Interviewer: The starting design is a 63-residue minibinder against a Gcp-like domain-containing protein from Pelagibacter.

Target: MTNLVIDAASDKIFFSIIKDSKSYTTEHSNSRENFDKLVKLLNKFLSEKDTNINQIKKIYINRGPGKFSSLRTSISIAKALSLANRIELVGFTSMDIKNINDYKKLIELDNEDKLTKDLINPVYSS

Starting design: MTLKELLQMVVKELKKRYKKKKEEGDDEKAEKIQRAIDALNELVKNPDDPEAMDAFLEEPEED

In silico complex, binder last:
Amino acid sequence: MTNLVIDAASDKIFFSIIKDSKSYTTEHSNSRENFDKLVKLLNKFLSEKDTNINQIKKIYINRGPGKFSSLRTSISIAKALSLANRIELVGFTSMDIKNINDYKKLIELDNEDKLTKDLINPVYSS
Amino acid sequence: MTLKELLQMVVKELKKRYKKKKEEGDDEKAEKIQRAIDALNELVKNPDDPEAMDAFLEEPEED
């Protein structure tokens, strides 16, 4: 089972692949990426991890708190991927994990039904 | 995969769902799907359009 994490809630953008008991996380500076540039960054990440989007079972998307434009764009990408590829979309917030690199915790929270599966809307902070 | 290709894939999927809802007589859901399609077509032209992104985000139907 392979899961994708998209987290653009902070001053950095994180992508992570969670496969079995392992996670592979990268960070990028958050340079006010538009929709097109963020898609390109994600494509590069998936390619570097030899992962095809059709291998992804679930997408975990950080809803915030965070900058309005970053959250809007990242959630839009996650939703588009979910719809285009029939991938389950699950929301979390930064408060659900102790730190950004602890994304494996999301699997536990999801299994405990502690994450948002309804309408995925941003939690704005600025 | 480009942003345009991704969004066009989503539009294609939503058009299938639109037709299904129209056949079922569910005009309210069909109209919501059409609004999402219109928002995606606008995002193809202007990927930075915050109103189009917001309109897309308001249509969460997973069918």

How does it sit?

Designer: Mainly on its first and third helices. In the first, binder Leu3 and Leu7 lie against target Phe35, while Leu6, Met9 and Val10 cover the target's helical stretch from Ala80 to Ala84. In the third, binder Met53, Phe56 and Leu57 follow that same helix from Arg72 to Leu83. Binder Glu13 and Asp54 form salt bridges with target Arg86 and Arg72, respectively. Every structure and change in binding here is predicted, not measured.

Interviewer: Is predicted binding better after V10A, or not?

Designer: Better, yes. Binder Val10 touches target Ala80, Leu83 and Ala84, and alanine keeps the first two. Binder Glu13 and Leu14 now reach Leu83, and binder Glu61 pairs with target Lys79. The smaller side chain probably lets the helix settle closer. This variant becomes the template, the design on which edits are made and judged.

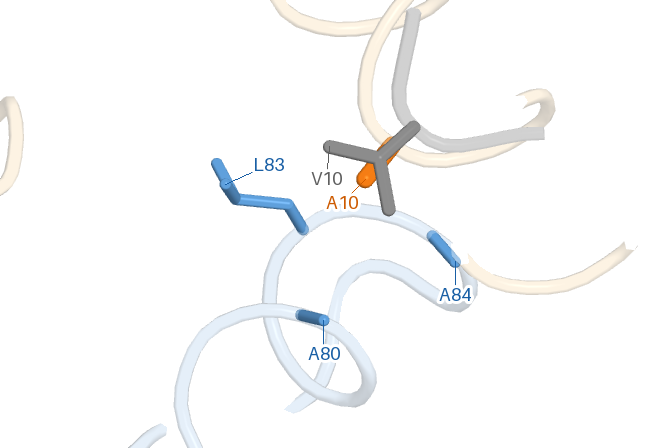
V10A beside target Ala80, Leu83 and Ala84, with the old side chain gray, the new one orange and the target's residues blue. In every panel, a dashed line is a polar contact in that particular model; the text counts only contacts that most of the models share.

Interviewer: Is the A10W variant predicted to bind less well than the template?

Designer: Yes, far weaker binding is predicted. Alanine fits against target Ala80 and Leu83, whereas tryptophan leaves the binder without a reliable placement. Presumably its double ring has no room.

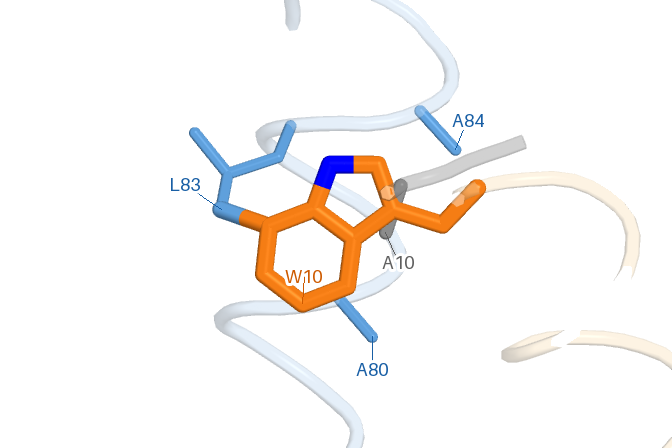
A10W with target Ala80, Leu83 and Ala84.

Interviewer: Could you tell me whether A10L improves predicted affinity?

Designer: No, predicted affinity drops sharply. Again the complex is too uncertain to read contacts from. Alanine beats valine, leucine and tryptophan, which suggests that small size matters more here than hydrophobic surface.

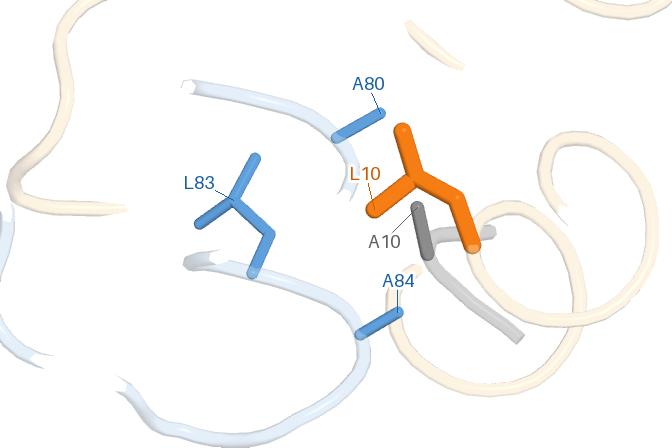
A10L with target Ala80, Leu83 and Ala84.

Interviewer: Does the D54N variant retain less computed affinity than the template?

Designer: No, it is predicted to retain about the same. Binder Asp54 rests against target Arg72 in a salt bridge, while neutral asparagine only grazes it. That charge pair seems to contribute little, and the template keeps aspartate.

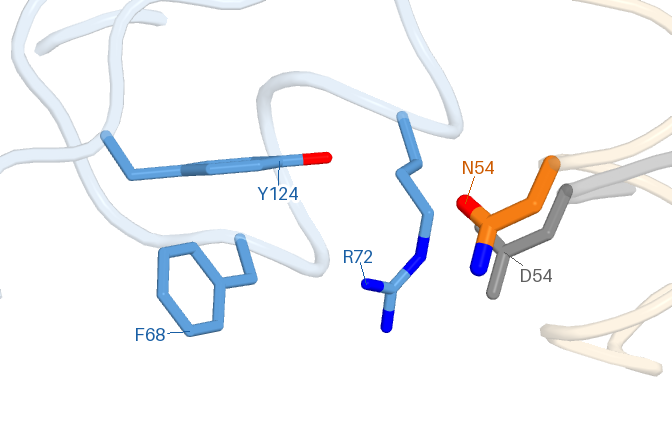
D54N with target Phe68, Arg72 and Tyr124.

Interviewer: Is F56Y expected to enhance or reduce affinity?

Designer: It is expected to reduce it. Binder Phe56 nestles among target Ser76, Lys79, Ala80 and Leu83. Tyrosine hydrogen-bonds to the backbone of Ser76 and Ala80 but gives up packing against Ala80 and Leu83. Accommodating the hydroxyl apparently costs more than the new bonds repay.

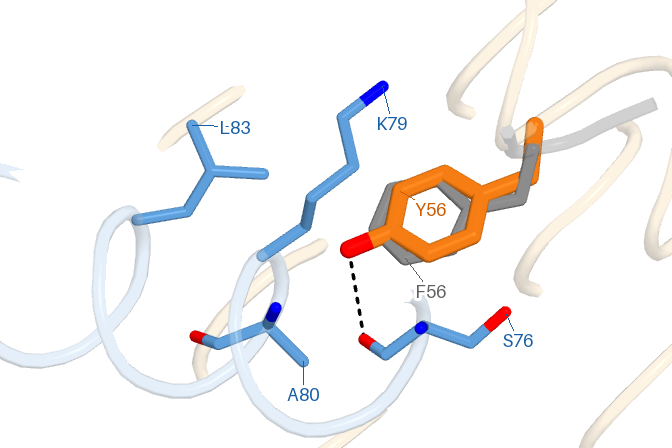
F56Y with target Ser76, Lys79, Ala80 and Leu83.

Interviewer: Is modelled binding better after L57F?

Designer: No, it's predicted to be worse. Both side chains meet target Arg72, Ile75 and Ser76, and the variant adds a backbone hydrogen bond to Lys79. However, binder Ala10 and Asp54 lose their packing on target Ala80 and Arg72, so the ring may disturb how both helices sit.

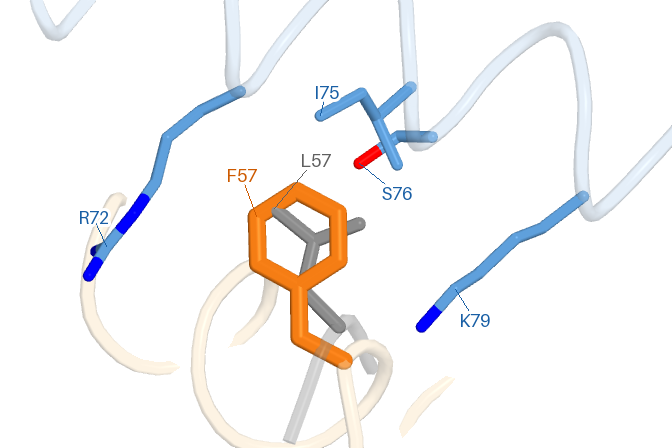
L57F with target Arg72, Ile75, Ser76 and Lys79.

Interviewer: Is weaker binding expected from E13D?

Designer: Yes, much weaker binding is expected. Yet aspartate, like glutamate, touches target Leu83 and forms the salt bridge with Arg86, so the contacts don't explain the drop. One possibility is that the shorter side chain holds that pair in a poorer geometry.

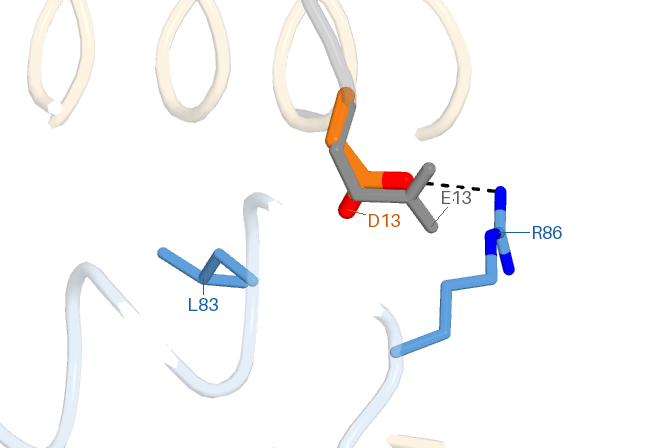
E13D with target Leu83 and Arg86.

Interviewer: Can you say whether M1Q improves predicted affinity?

Designer: Computed affinity is about steady. At the binder's tip, glutamine keeps the backbone hydrogen bond to target Asn43 and loses methionine's contact with target Leu81. That contact looks dispensable, but the edit is not carried forward.

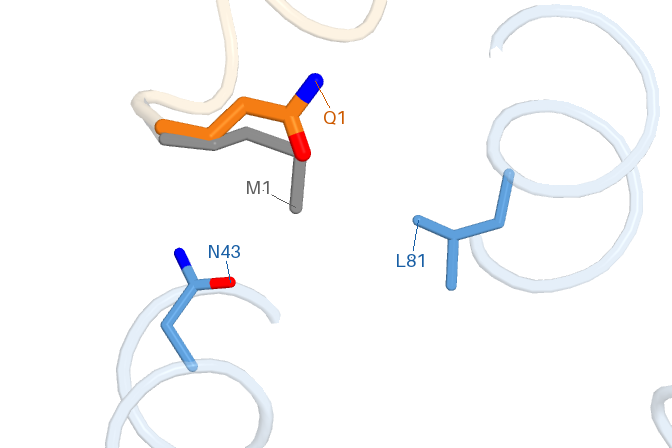
M1Q with target Asn43 and Leu81.

Interviewer: Does the L6F variant retain less computed affinity?

Designer: Yes, far less in the prediction. Binder Leu6 lies on target Ala80 and Leu81, and phenylalanine reaches Val39 and Ile77 as well. Meanwhile binder Ala10 parts from both target Ala80 and Leu83. The ring may prop the helix up, gaining contacts locally while spoiling the close fit one turn along.

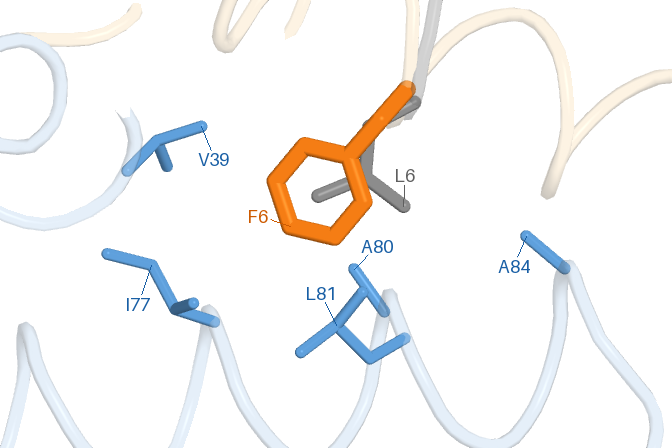
L6F with target Val39, Ile77, Ala80, Leu81 and Ala84.

Interviewer: Is M9R expected to be affinity-enhancing or affinity-reducing?

Designer: It is expected to be neither. Arginine preserves methionine's packing against target Ala84 and adds hydrogen bonds to that residue's backbone and to target Asn85. Such bonds may merely replace ones made with water. The template keeps Met9.

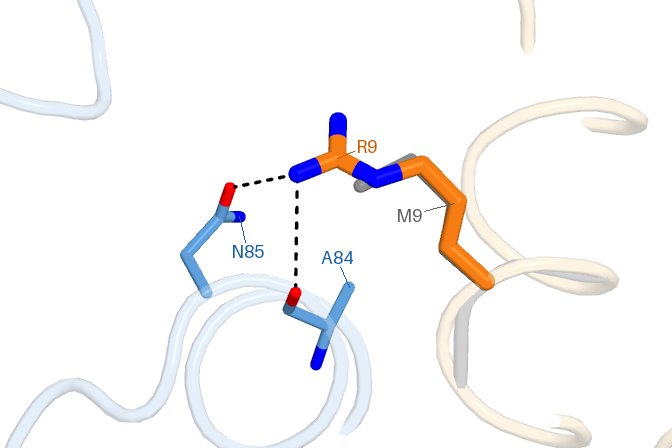
M9R with target Ala84 and Asn85.

Interviewer: After L43R, is predicted binding better or not?

Designer: Not better; it's modelled as worse. Binder Leu43, in the second helix, only brushes target Phe35, and arginine finds no lasting partner. Binder Glu61 gains contact with target Asp118, but binder Leu7 leaves Phe35, and Met53 and Asp54 stop packing against target Arg72. The leucine may support the binding face from behind.

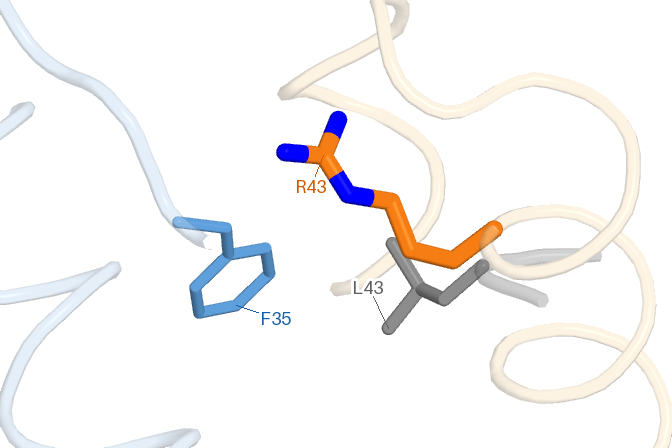
L43R with target Phe35.

Interviewer: Would the D48E variant be expected to bind less well?

Designer: No, comparable binding is expected. From its loop, binder Asp48 hardly reaches target Asn34. The longer glutamate lies against it and makes a hydrogen bond, though restraining a flexible side chain may cancel the gain. The template is unchanged.

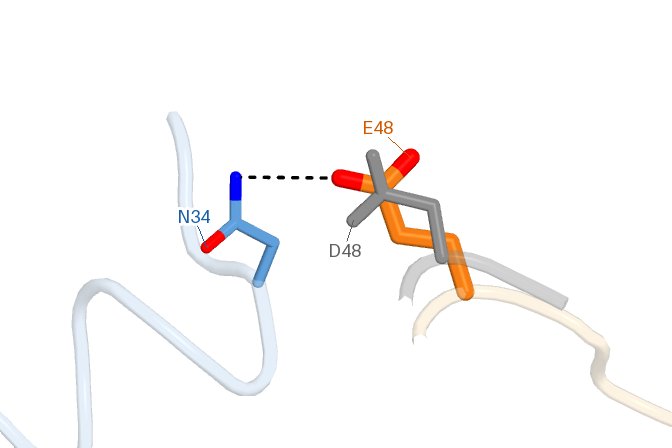
D48E with target Asn34.

Interviewer: Could you tell me whether F56Q improves modelled affinity?

Designer: No, predicted affinity drops a long way. Glutamine holds none of the ring's contacts with target Ser76, Lys79, Ala80 and Leu83. The binder shifts, its Leu7 leaving target Phe35 and its Leu57 leaving target Arg72 and Ile75. This suggests that the ring anchors the whole arrangement.

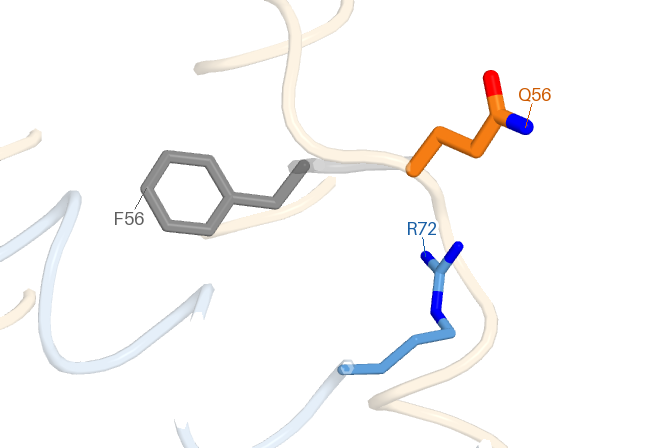
F56Q with target Arg72, the old binder laid onto the new pose.

Interviewer: Does the L14F variant hold less predicted affinity than the template?

Designer: Yes, it is computed to hold less. Either side chain reaches target Leu83 from the first helix. Binder Pro50 gains a backbone hydrogen bond to target Arg72, but binder Ala10 and Asp54 lose packing on target Ala80 and Arg72. As with L57F, extra bulk seems to unsettle the fit elsewhere.

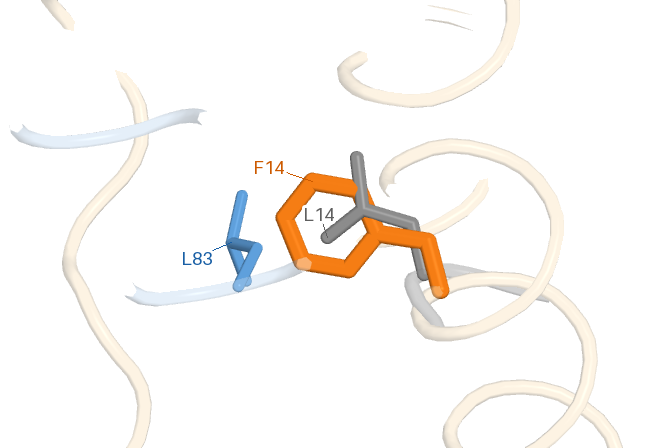
L14F with target Leu83.

Interviewer: Is L3F expected to enhance or reduce affinity?

Designer: It is expected to enhance it. Binder Leu3 touches target Phe35 and Asp36. Phenylalanine stays on Phe35, extends to target Ser76 and Ile77, and makes a backbone hydrogen bond to Asp36. Binder Ala10 and Glu13 gain target Ala84, although some contacts go, including Ala10's with target Ala80 and binder Leu7's with Phe35. The ring probably fills space that leucine leaves open. This variant becomes the template.

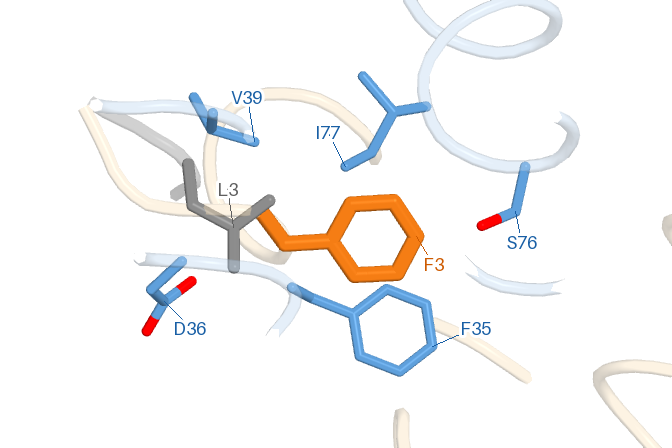
L3F with target Phe35, Asp36, Val39, Ser76 and Ile77.

Interviewer: Is computed binding better after F56L, or not?

Designer: It's predicted to be worse. In this template binder Phe56 covers target Ser76, Lys79 and Leu83. Leucine keeps the first two and adds a backbone hydrogen bond to Lys79, but misses Leu83, while binder Met53 and Leu57 come away from Ser76. Being hydrophobic seems insufficient without the ring's reach.

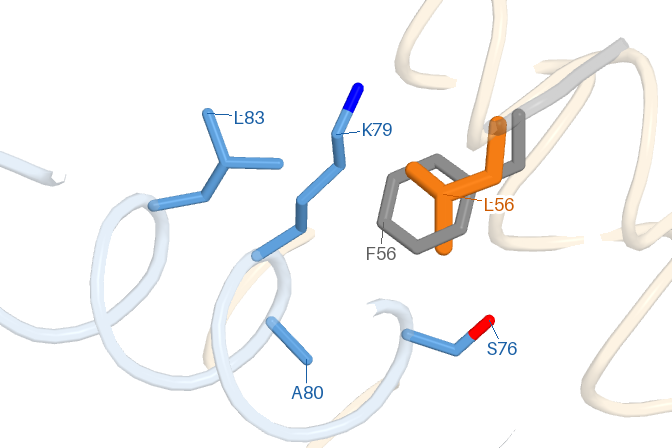
F56L with target Ser76, Lys79, Ala80 and Leu83.

Interviewer: Is the F56E variant predicted to bind less well?

Designer: Yes, far weaker binding is predicted. Although the ring lies beside positively charged target Lys79, glutamate forms no stable contact in its place. The binder moves, and its Leu57 loses target Arg72. As with glutamine, a polar side chain appears unable to replace the nonpolar packing.

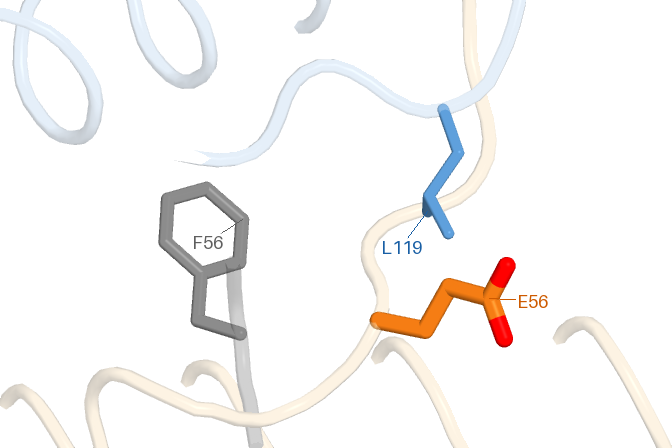
F56E with target Leu119, the old binder laid onto the new pose.

Interviewer: Can you say whether M53Q improves computed affinity?

Designer: Yes, predicted affinity improves. Binder Met53 lies against target Phe35, Arg72 and Ser76. Glutamine trades that packing for a hydrogen bond to Arg72, and binder Leu57 also loses Ser76. An amide may suit the arginine's charged end better than methionine does. The edit is kept.

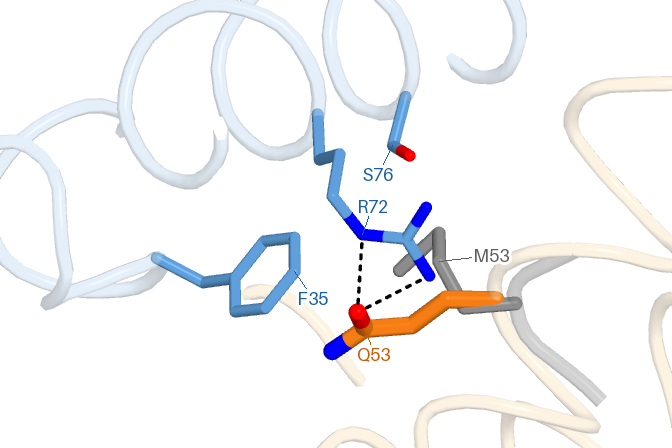
M53Q with target Phe35, Arg72 and Ser76.

Interviewer: Which design comes out best overall?

Designer: The one carrying V10A, L3F and M53Q. It is predicted to bind far better than the start, with a confidently modelled interface.

Final design: MTFKELLQMAVKELKKRYKKKKEEGDDEKAEKIQRAIDALNELVKNPDDPEAQDAFLEEPEED

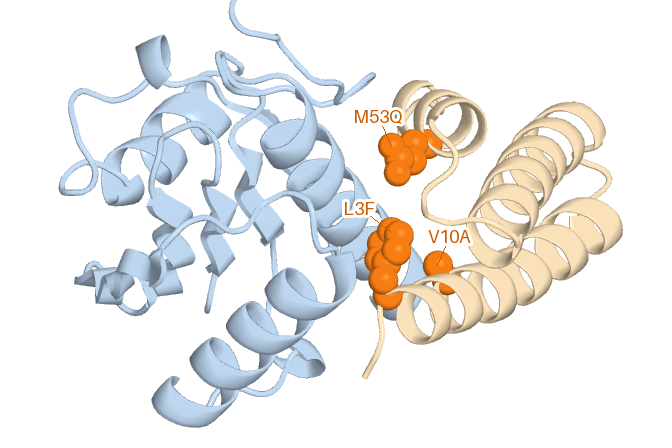
The whole final complex, with the target pale blue, the binder pale orange and the side chains that differ from the start as orange spheres.

Interviewer: What does this target want from a binder?

Designer: The predictions favor two helices fitted closely along the target's stretch from Arg72 to Ala84. On the binder's first helix, that means phenylalanine at position 3 spanning target Phe35 and Ile77, a small alanine at 10 against target Leu83 and Ala84, and leucines at 6 and 14. At 13 they prefer glutamate to aspartate for pairing with target Arg86.

On the third helix, they favor phenylalanine at 56, where every replacement tried loses target Leu83 and fares worse. Beside it they prefer leucine at 57, and at 53 a glutamine that hydrogen-bonds to target Arg72.

They disfavor added bulk at binder positions 6, 10, 14 and 57, polar groups at 56, and arginine at 43. Positions 1, 9, 48 and 54 each tolerate the one substitution tried, without gain. Extra contacts alone are a poor guide to predicted binding, so judge each new side chain also by how the rest of the interface sits around it.